# Shaping a minibinder for an MmcQ/YjbR family protein

The target is a bacterial DNA-binding protein of the MmcQ/YjbR family. The site of interest combines strands and neighbouring loops, with aromatic and aliphatic side chains lying among charged ones.

Target sequence: MTTREEALAYCLTFPNVYQDAPFHDDNWQLARYKKNKKTFALVYERGGSIWVNVKVAPEWRDFWRQTYEAVIPGWHQNKEHWNTIILDGSVPENDIKRMIAESYDLIVGKAARKTVRKTKKIVQD

Starting design, a helical minibinder of 90 residues: MDEYEKIFEEALKLYEKMGEEPEVDEVIAFLVVYKFLKEDEEKGNKKYSKKLEDYKKKYGLENAKSDDEVIDYFIKHQKNFIEFLKKLLQ

Predicted complex (target, then binder):
Amino acid sequence: MTTREEALAYCLTFPNVYQDAPFHDDNWQLARYKKNKKTFALVYERGGSIWVNVKVAPEWRDFWRQTYEAVIPGWHQNKEHWNTIILDGSVPENDIKRMIAESYDLIVGKAARKTVRKTKKIVQD
Amino acid sequence: MDEYEKIFEEALKLYEKMGEEPEVDEVIAFLVVYKFLKEDEEKGNKKYSKKLEDYKKKYGLENAKSDDEVIDYFIKHQKNFIEFLKKLLQ
Repeated sequence: MTTREEALAYCLTFPNVYQDAPFHDDNWQLARYKKNKKTFALVYERGGSIWVNVKVAPEWRDFWRQTYEAVIPGWHQNKEHWNTIILDGSVPENDIKRMIAESYDLIVGKAARKTVRKTKKIVQD
Repeated sequence: MDEYEKIFEEALKLYEKMGEEPEVDEVIAFLVVYKFLKEDEEKGNKKYSKKLEDYKKKYGLENAKSDDEVIDYFIKHQKNFIEFLKKLLQ
């Protein structure tokens, strides 16, 4: 997963979501939950790559940042609650999807996904 | 009212309704406002650039190495941005 279209297509597979381009911006595209209008993914171009900002639970924030150099503190967001995924090909698609899904669950009020919490060094399973 | 003032007013209305947690809309509104201020400054217009410089001095940002440093400060201190928007509209 490296393109804007791939990232947005995955975001739009979730229930009750829509794409939005808020507040006079021409680069940022938002994936939002219809019932509360909260954003779970921000997709934009920077430095020749697609960047995705996702909301993150405190127990997983540092895990993702430590696991991947392409996962950084939320770019132009509250760095306590958001990570940025740089879609440069270095982050596996399944982990990009996990981080997007975790953000969606946080926005809709579900608990963080339990299987992701336990998988830092157990990917061999 | 000019095109920038309409944007500043919309941003102010959004920020004045902000709850305890900042939302994505407030963050993007700041980025758009900041982009317009930088564009206006690059055209040599001084209507807003002096207000931006004075505001950066107020918070010790006059020697910031990049726009990103300034942006990250205001995302962290969003109440300061409400004050600045009101000054832009004076």

Every structure here is a prediction, and every outcome rests on computed interface scores, not on measured affinity.

The target's strands contribute L30, R32, L42, R46 and W82. One of its loops carries P22, F23, H24, D25 and W28, another T39, and a third W75, H76 and Q77. Binder helix 1 meets the F23 loop, helix 4 meets the H76 loop, and helix 2 reaches both as well as the strands. Each step makes several substitutions in the running best, which is initially the starting design. Substitutions always refer to the binder.

## The polar anchors and their hydrophobic neighbours

Step 1 combines D25->Y, I28->L and I71->H. On helix 2, binder D25 forms a salt bridge with target R32, and I28 rests against target P22 and W28. On helix 4, I71 touches target H76. The variant scores far below the running best and has no reliable pose from which to read contacts. Tyrosine cannot supply the negative charge that pairs with arginine, a plausible cost, although the other substitutions may contribute.

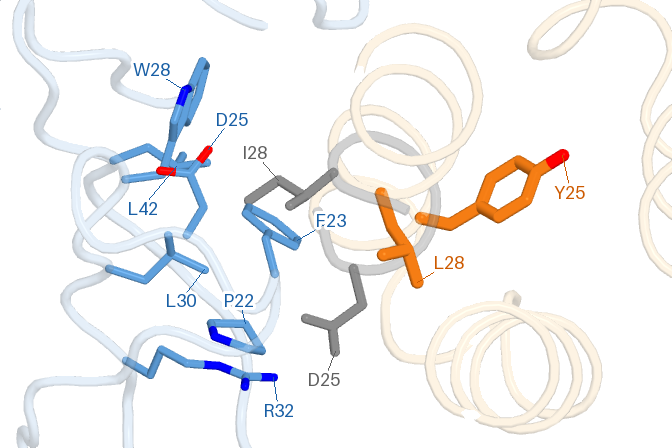
Binder I28->L and D25->Y, with old side chains in gray and new ones in orange, appear with target P22, W28 and R32 in blue. Only one of the repeated predictions is pictured each time, with dashes for its possible hydrogen bonds; the text goes by what most predictions agree on, which may be fewer bonds.

Step 2 tries I7->T and D68->W. Binder I7, on helix 1, lies against target H24. D68, on helix 4, pairs with target R46, contacts target W75 and H76, and hydrogen-bonds to that histidine. The combination is predicted to be harmful. Its placement is uncertain, but a bulky, neutral indole probably substitutes poorly for a small carboxylate with polar partners.

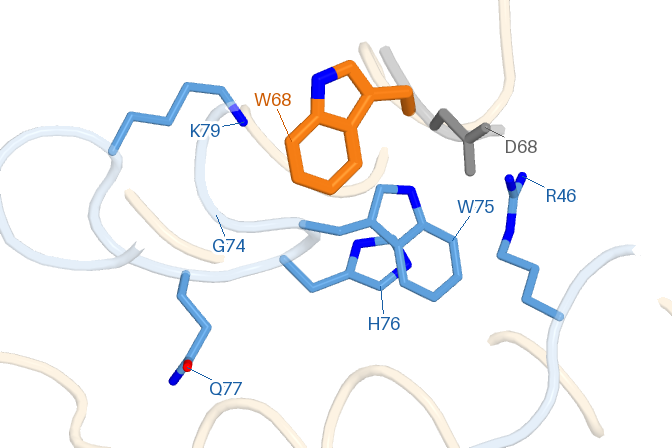
Binder D68->W is shown with target R46, W75 and H76.

Step 3 makes D68->Q and I71->L, both at helix 4 positions that meet target H76, the first also bridging to target R46. This design underperforms in silico by a wide margin, and no dependable pose emerges. Glutamine is longer and uncharged, while leucine branches at a different carbon, so either charge or shape could be responsible.

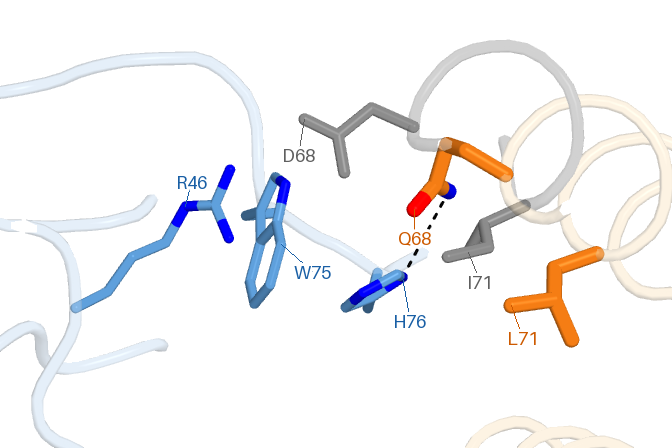
Binder D68->Q and I71->L appear beside target R46, W75 and H76.

Step 4 brings together I7->F, I28->V and V33->A. Binder I7 touches target H24 and I28 touches target P22 and W28, whereas V33, on helix 2, has no consistent target partner. The result scores below the running best. The new contacts are unresolved; crowding by phenylalanine and lost packing around the smaller side chains are both possible.

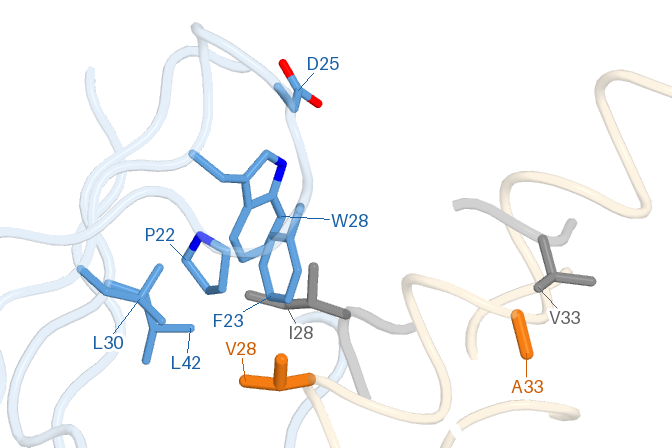
Binder I28->V and V33->A are drawn with target P22, F23 and W28.

Step 5 introduces I7->Y and D72->Y. The isoleucine sits against target H24, and the aspartate, on helix 4, hydrogen-bonds to target H76 and pairs with target K79. The pair is predicted to be severely damaging. The binder cannot be placed with confidence, though large rings may fit poorly at either position, and the charge facing the lysine is gone.

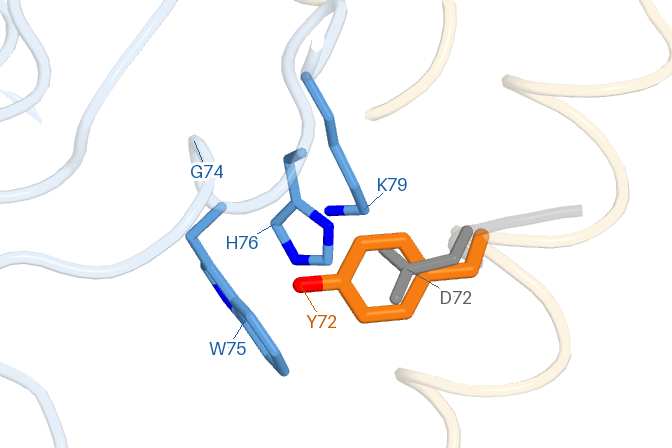
Binder D72->Y is shown near target W75, H76 and K79.

Step 6 applies L14->K, V27->L and D68->N. Binder L14, on helix 1, only grazes target F23, and V27, on helix 2, only grazes target H76. D68 holds the salt bridge to target R46. The variant underperforms in silico, with no trustworthy pose. Asparagine keeps roughly the shape of aspartate, so lost charge is a suspect, as is a lysine placed beside an aromatic ring.

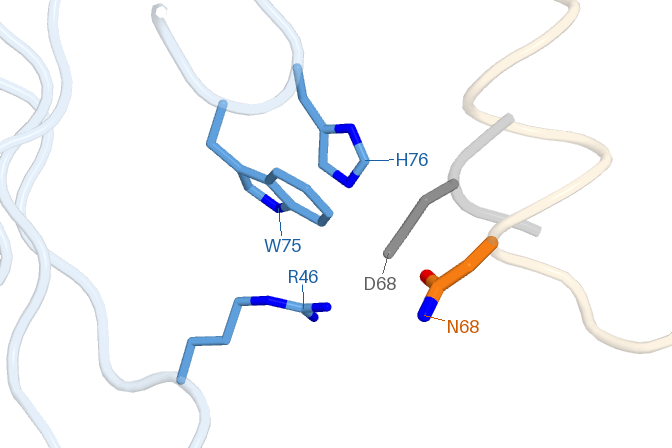
Binder D68->N appears with target R46, W75 and H76.

Step 7 tests E10->M, V32->M and D72->H. Binder E10, on helix 1, leans on target F23 and hydrogen-bonds to target H24. V32, on helix 2, contacts target F23 and D25, and D72 engages target H76 and K79. Together the substitutions are predicted to be harmful. The geometry remains unclear, but replacing both carboxylates may sacrifice polar interactions with the target's loops.

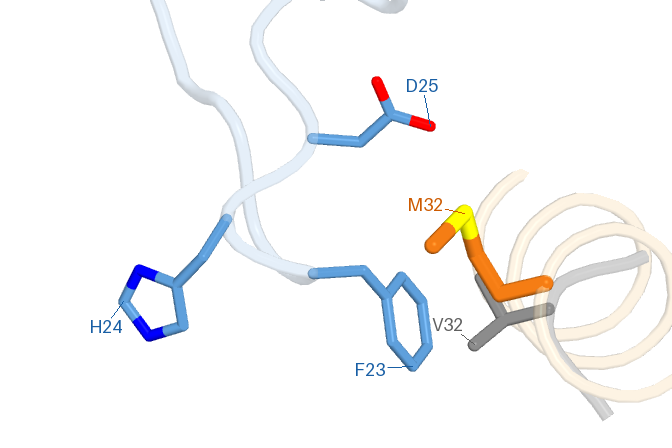
Binder V32->M is drawn beside target F23, H24 and D25.

## Around the target's F23 loop

Step 8 combines I28->V, F30->A and N80->D. Binder I28 lies against target P22 and W28, while F30 on helix 2 and N80 on helix 5 make no lasting target contact. The design outperforms the starting sequence in silico and becomes the running best, with all three substitutions carried forward.

Binder V28 keeps the same partners, and A30 and D80 still have none. Elsewhere, binder V27 now packs against target H76, L31 reaches target W75, and D68 hydrogen-bonds to that tryptophan. Smaller side chains may let helix 2 settle closer to the H76 loop. However, I28->V also appears in step 4, so it does not guarantee a gain.

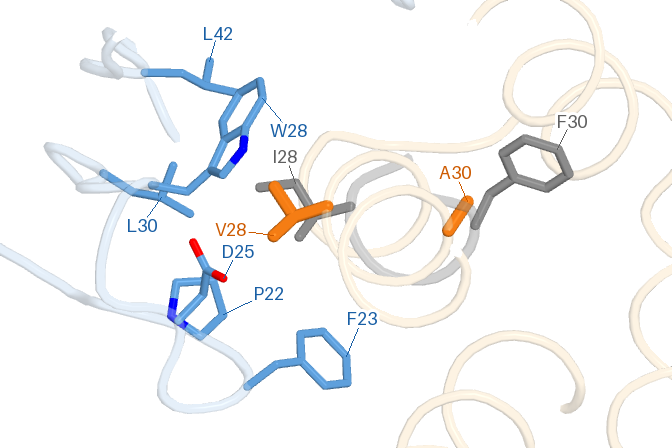
Binder I28->V and F30->A are shown with target P22, F23 and W28.

Step 9 makes E5->R and I7->V on helix 1. Binder E5 has no regular target partner, and I7, in the current model, touches target F23. The pair is predicted to be advantageous, and both enter the running best. R5 stays off the interface, V7 contacts target F23 and H24, and binder V28 also gains target F23. A compact hydrophobic residue seems to suit position 7, which fits the poorer results with polar threonine and the large aromatics, although none is tested alone.

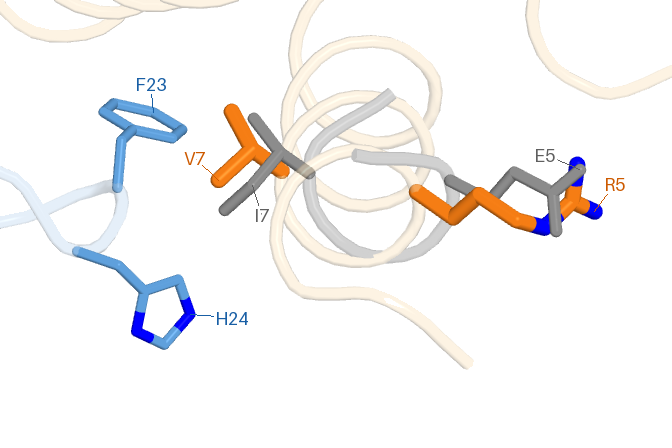
Binder I7->V and E5->R appear with target F23 and H24.

Step 10 tries E3->K, L14->E and V28->I. Binder E3, on helix 1, brushes target H24; L14 now rests on target F23; and V28 contacts target F23, W28 and L30. This variant scores below the running best. K3 has no stable contact, E14 remains on target F23, and I28 adds target P22 and L42. Wider contact is thus no assurance of a better design. A carboxylate against a phenyl ring may be costly to desolvate, or isoleucine may crowd its surroundings.

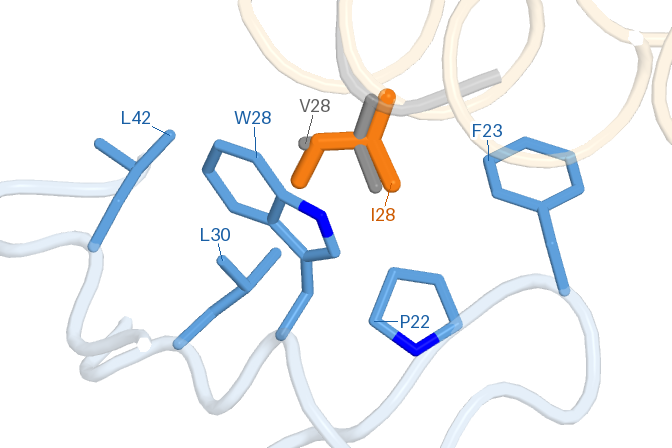
Binder V28->I is drawn among target P22, F23, W28, L30 and L42.

## The target's H76 loop and strands

Step 11 introduces I71->L and Y73->N on helix 4. Binder I71 packs against target H76, and Y73 has no persistent target contact. The substitutions are predicted to be very harmful. L71 still touches the histidine and N73 gains no partner, so the contacts do not explain the drop. Altered branching at position 71, or lost packing within the binder at 73, could matter.

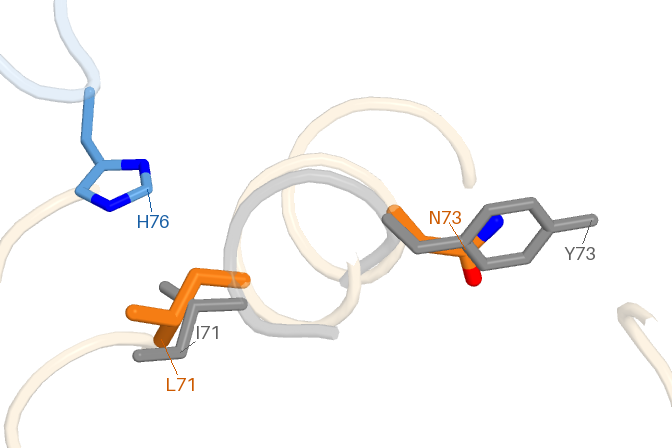
Binder I71->L and Y73->N are shown with target H76.

Step 12 applies V24->L, A29->V and D72->N. On helix 2, binder V24 sits among target T39, L42 and W82, and A29 touches target F23. D72 hydrogen-bonds to target H76. The design scores far below the running best.

Those contacts survive, and L24 spreads onto target F40, A41 and N53. Other gains include a salt bridge from binder E23 to target K38. Yet binder E10 loses target F23 and H24, and V32 loses target D25. The larger side chains may shift the binder toward the T39 loop at the expense of the F23 loop.

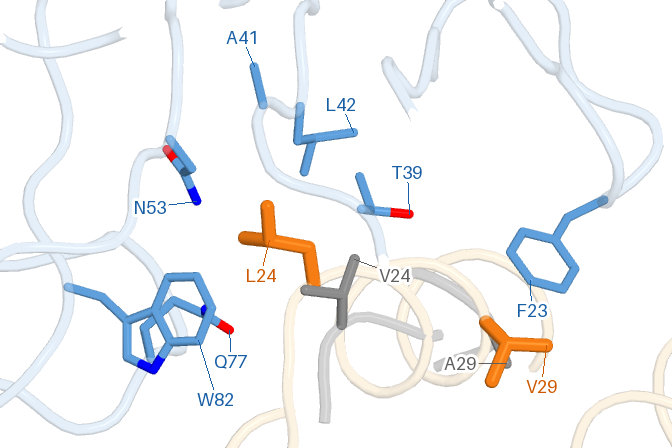
Binder V24->L and A29->V appear with target F23, T39, L42 and W82.

Step 13 pairs E10->D with D68->N. Binder E10 engages target F23 and H24, and D68 engages target R46, W75 and H76. In silico, the variant underperforms the running best. D10 retains target F23 but loses the hydrogen bond to target H24, and binder V7 slips off target F23. N68 keeps its loop contacts but not the salt bridge. Reach at position 10 and charge at 68 are the likely losses, in unknown proportion.

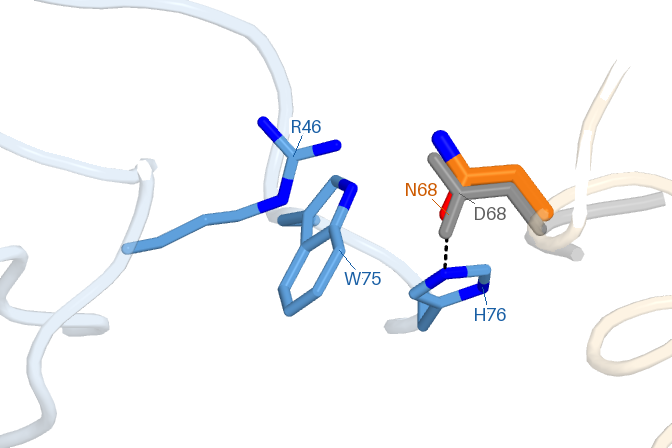
Binder D68->N is drawn next to target R46, W75 and H76.

## The rim of the interface and the scaffold behind it

Step 14 makes L37->V on helix 2 and Q78->R on helix 5. Neither original residue contacts the target consistently. The design scores above the running best and replaces it, keeping both substitutions. The new side chains also stay clear of the target, but binder V28 gains target L42 and I75 regains the contact with target H76 that it has in the starting design. The benefit is probably indirect, perhaps through a small adjustment in helix packing.

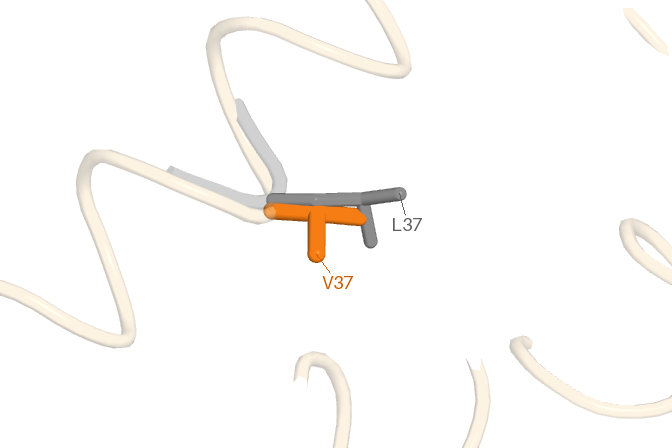
Binder L37->V is shown, with no target residue near enough to draw.

Step 15 tests M18->P and F36->K. Binder M18 lies in a loop without a steady target partner, while F36, on helix 2, lightly touches target F23, H24 and D25. The combination is predicted to be highly damaging. Neither new residue holds a target contact, binder V7 loses target H24, and V28 loses target L42. Proline may constrain the loop between helices 1 and 2, and lysine may remove hydrophobic support at the rim.

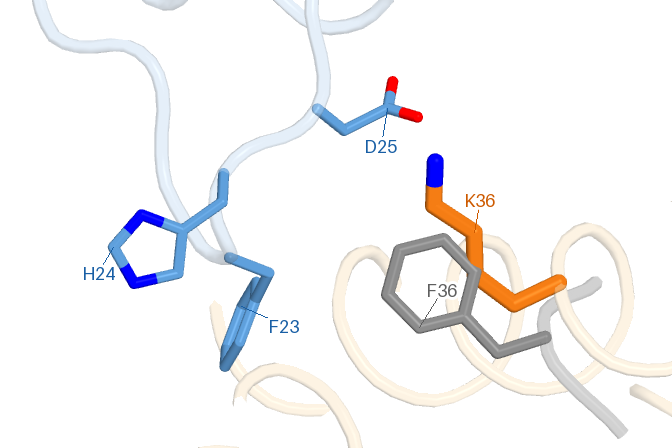
Binder F36->K appears with target F23, H24 and D25.

Step 16 combines M18->P, E20->D and H77->N, all at binder loop positions with no regular target contact. The variant scores below the running best. P18 and N77 remain unengaged, D20 grazes target K37, and binder E21 contacts target K38 and hydrogen-bonds to target T39. Meanwhile binder V24, V27 and V28 lose target L30, Q77 and L42, respectively. A reshaped loop may trade central packing for peripheral contacts, though proline's share is again not isolated.

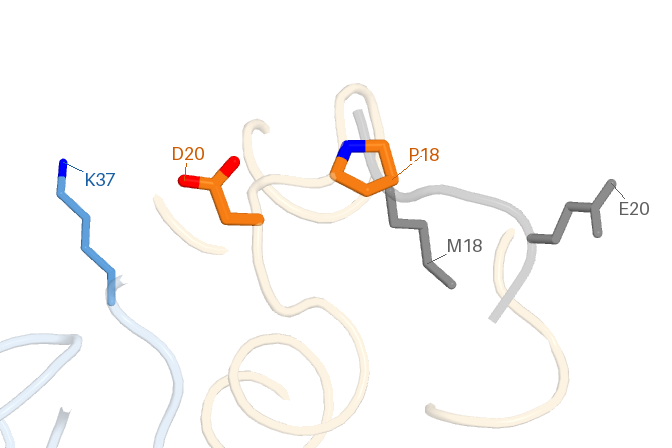
Binder E20->D and M18->P are drawn with target K37, with the old binder overlaid on the new pose.

## What the target wants at its interface

The best design overall comes from step 14. It carries E5->R, I7->V, I28->V, F30->A, L37->V, Q78->R and N80->D, scores far above the starting design, and has a confidently predicted interface.

Final sequence: MDEYRKVFEEALKLYEKMGEEPEVDEVVAALVVYKFVKEDEEKGNKKYSKKLEDYKKKYGLENAKSDDEVIDYFIKHRKDFIEFLKKLLQ

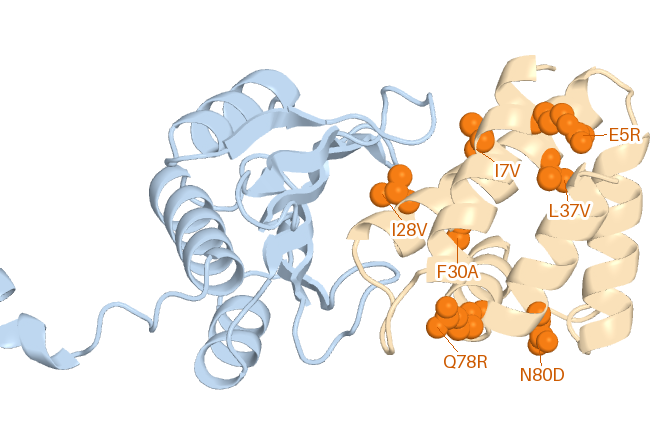
The final complex shows the target in pale blue and the binder in pale orange, with side chains that differ from the start as orange spheres.

The predictions favor small hydrophobic side chains along binder helix 2. V24 meets target L30, T39, L42 and W82, while V28, A29 and V32 gather around target F23, joined by V7 and L14 from helix 1. Binder L31 spans target W28 and W75, and V27, I71 and I75 pack against target H76.

Around this core, the predictions favor polar residues of suitable charge and length: binder D25 for target R32, D68 for target R46, E10 for target H24, D72 for target H76, and K35 for target D25.

Because substitutions always come in groups, the cautions are inferences. The predictions argue against removing the binder's carboxylates at 10, 25, 68 and 72, adding bulk at 7, 24, 28 or 29, replacing I71, charging 14 or 36, and placing proline at 18. They favor a compact hydrophobic face that meets both aromatic loops and the strands while keeping its acidic anchors in place.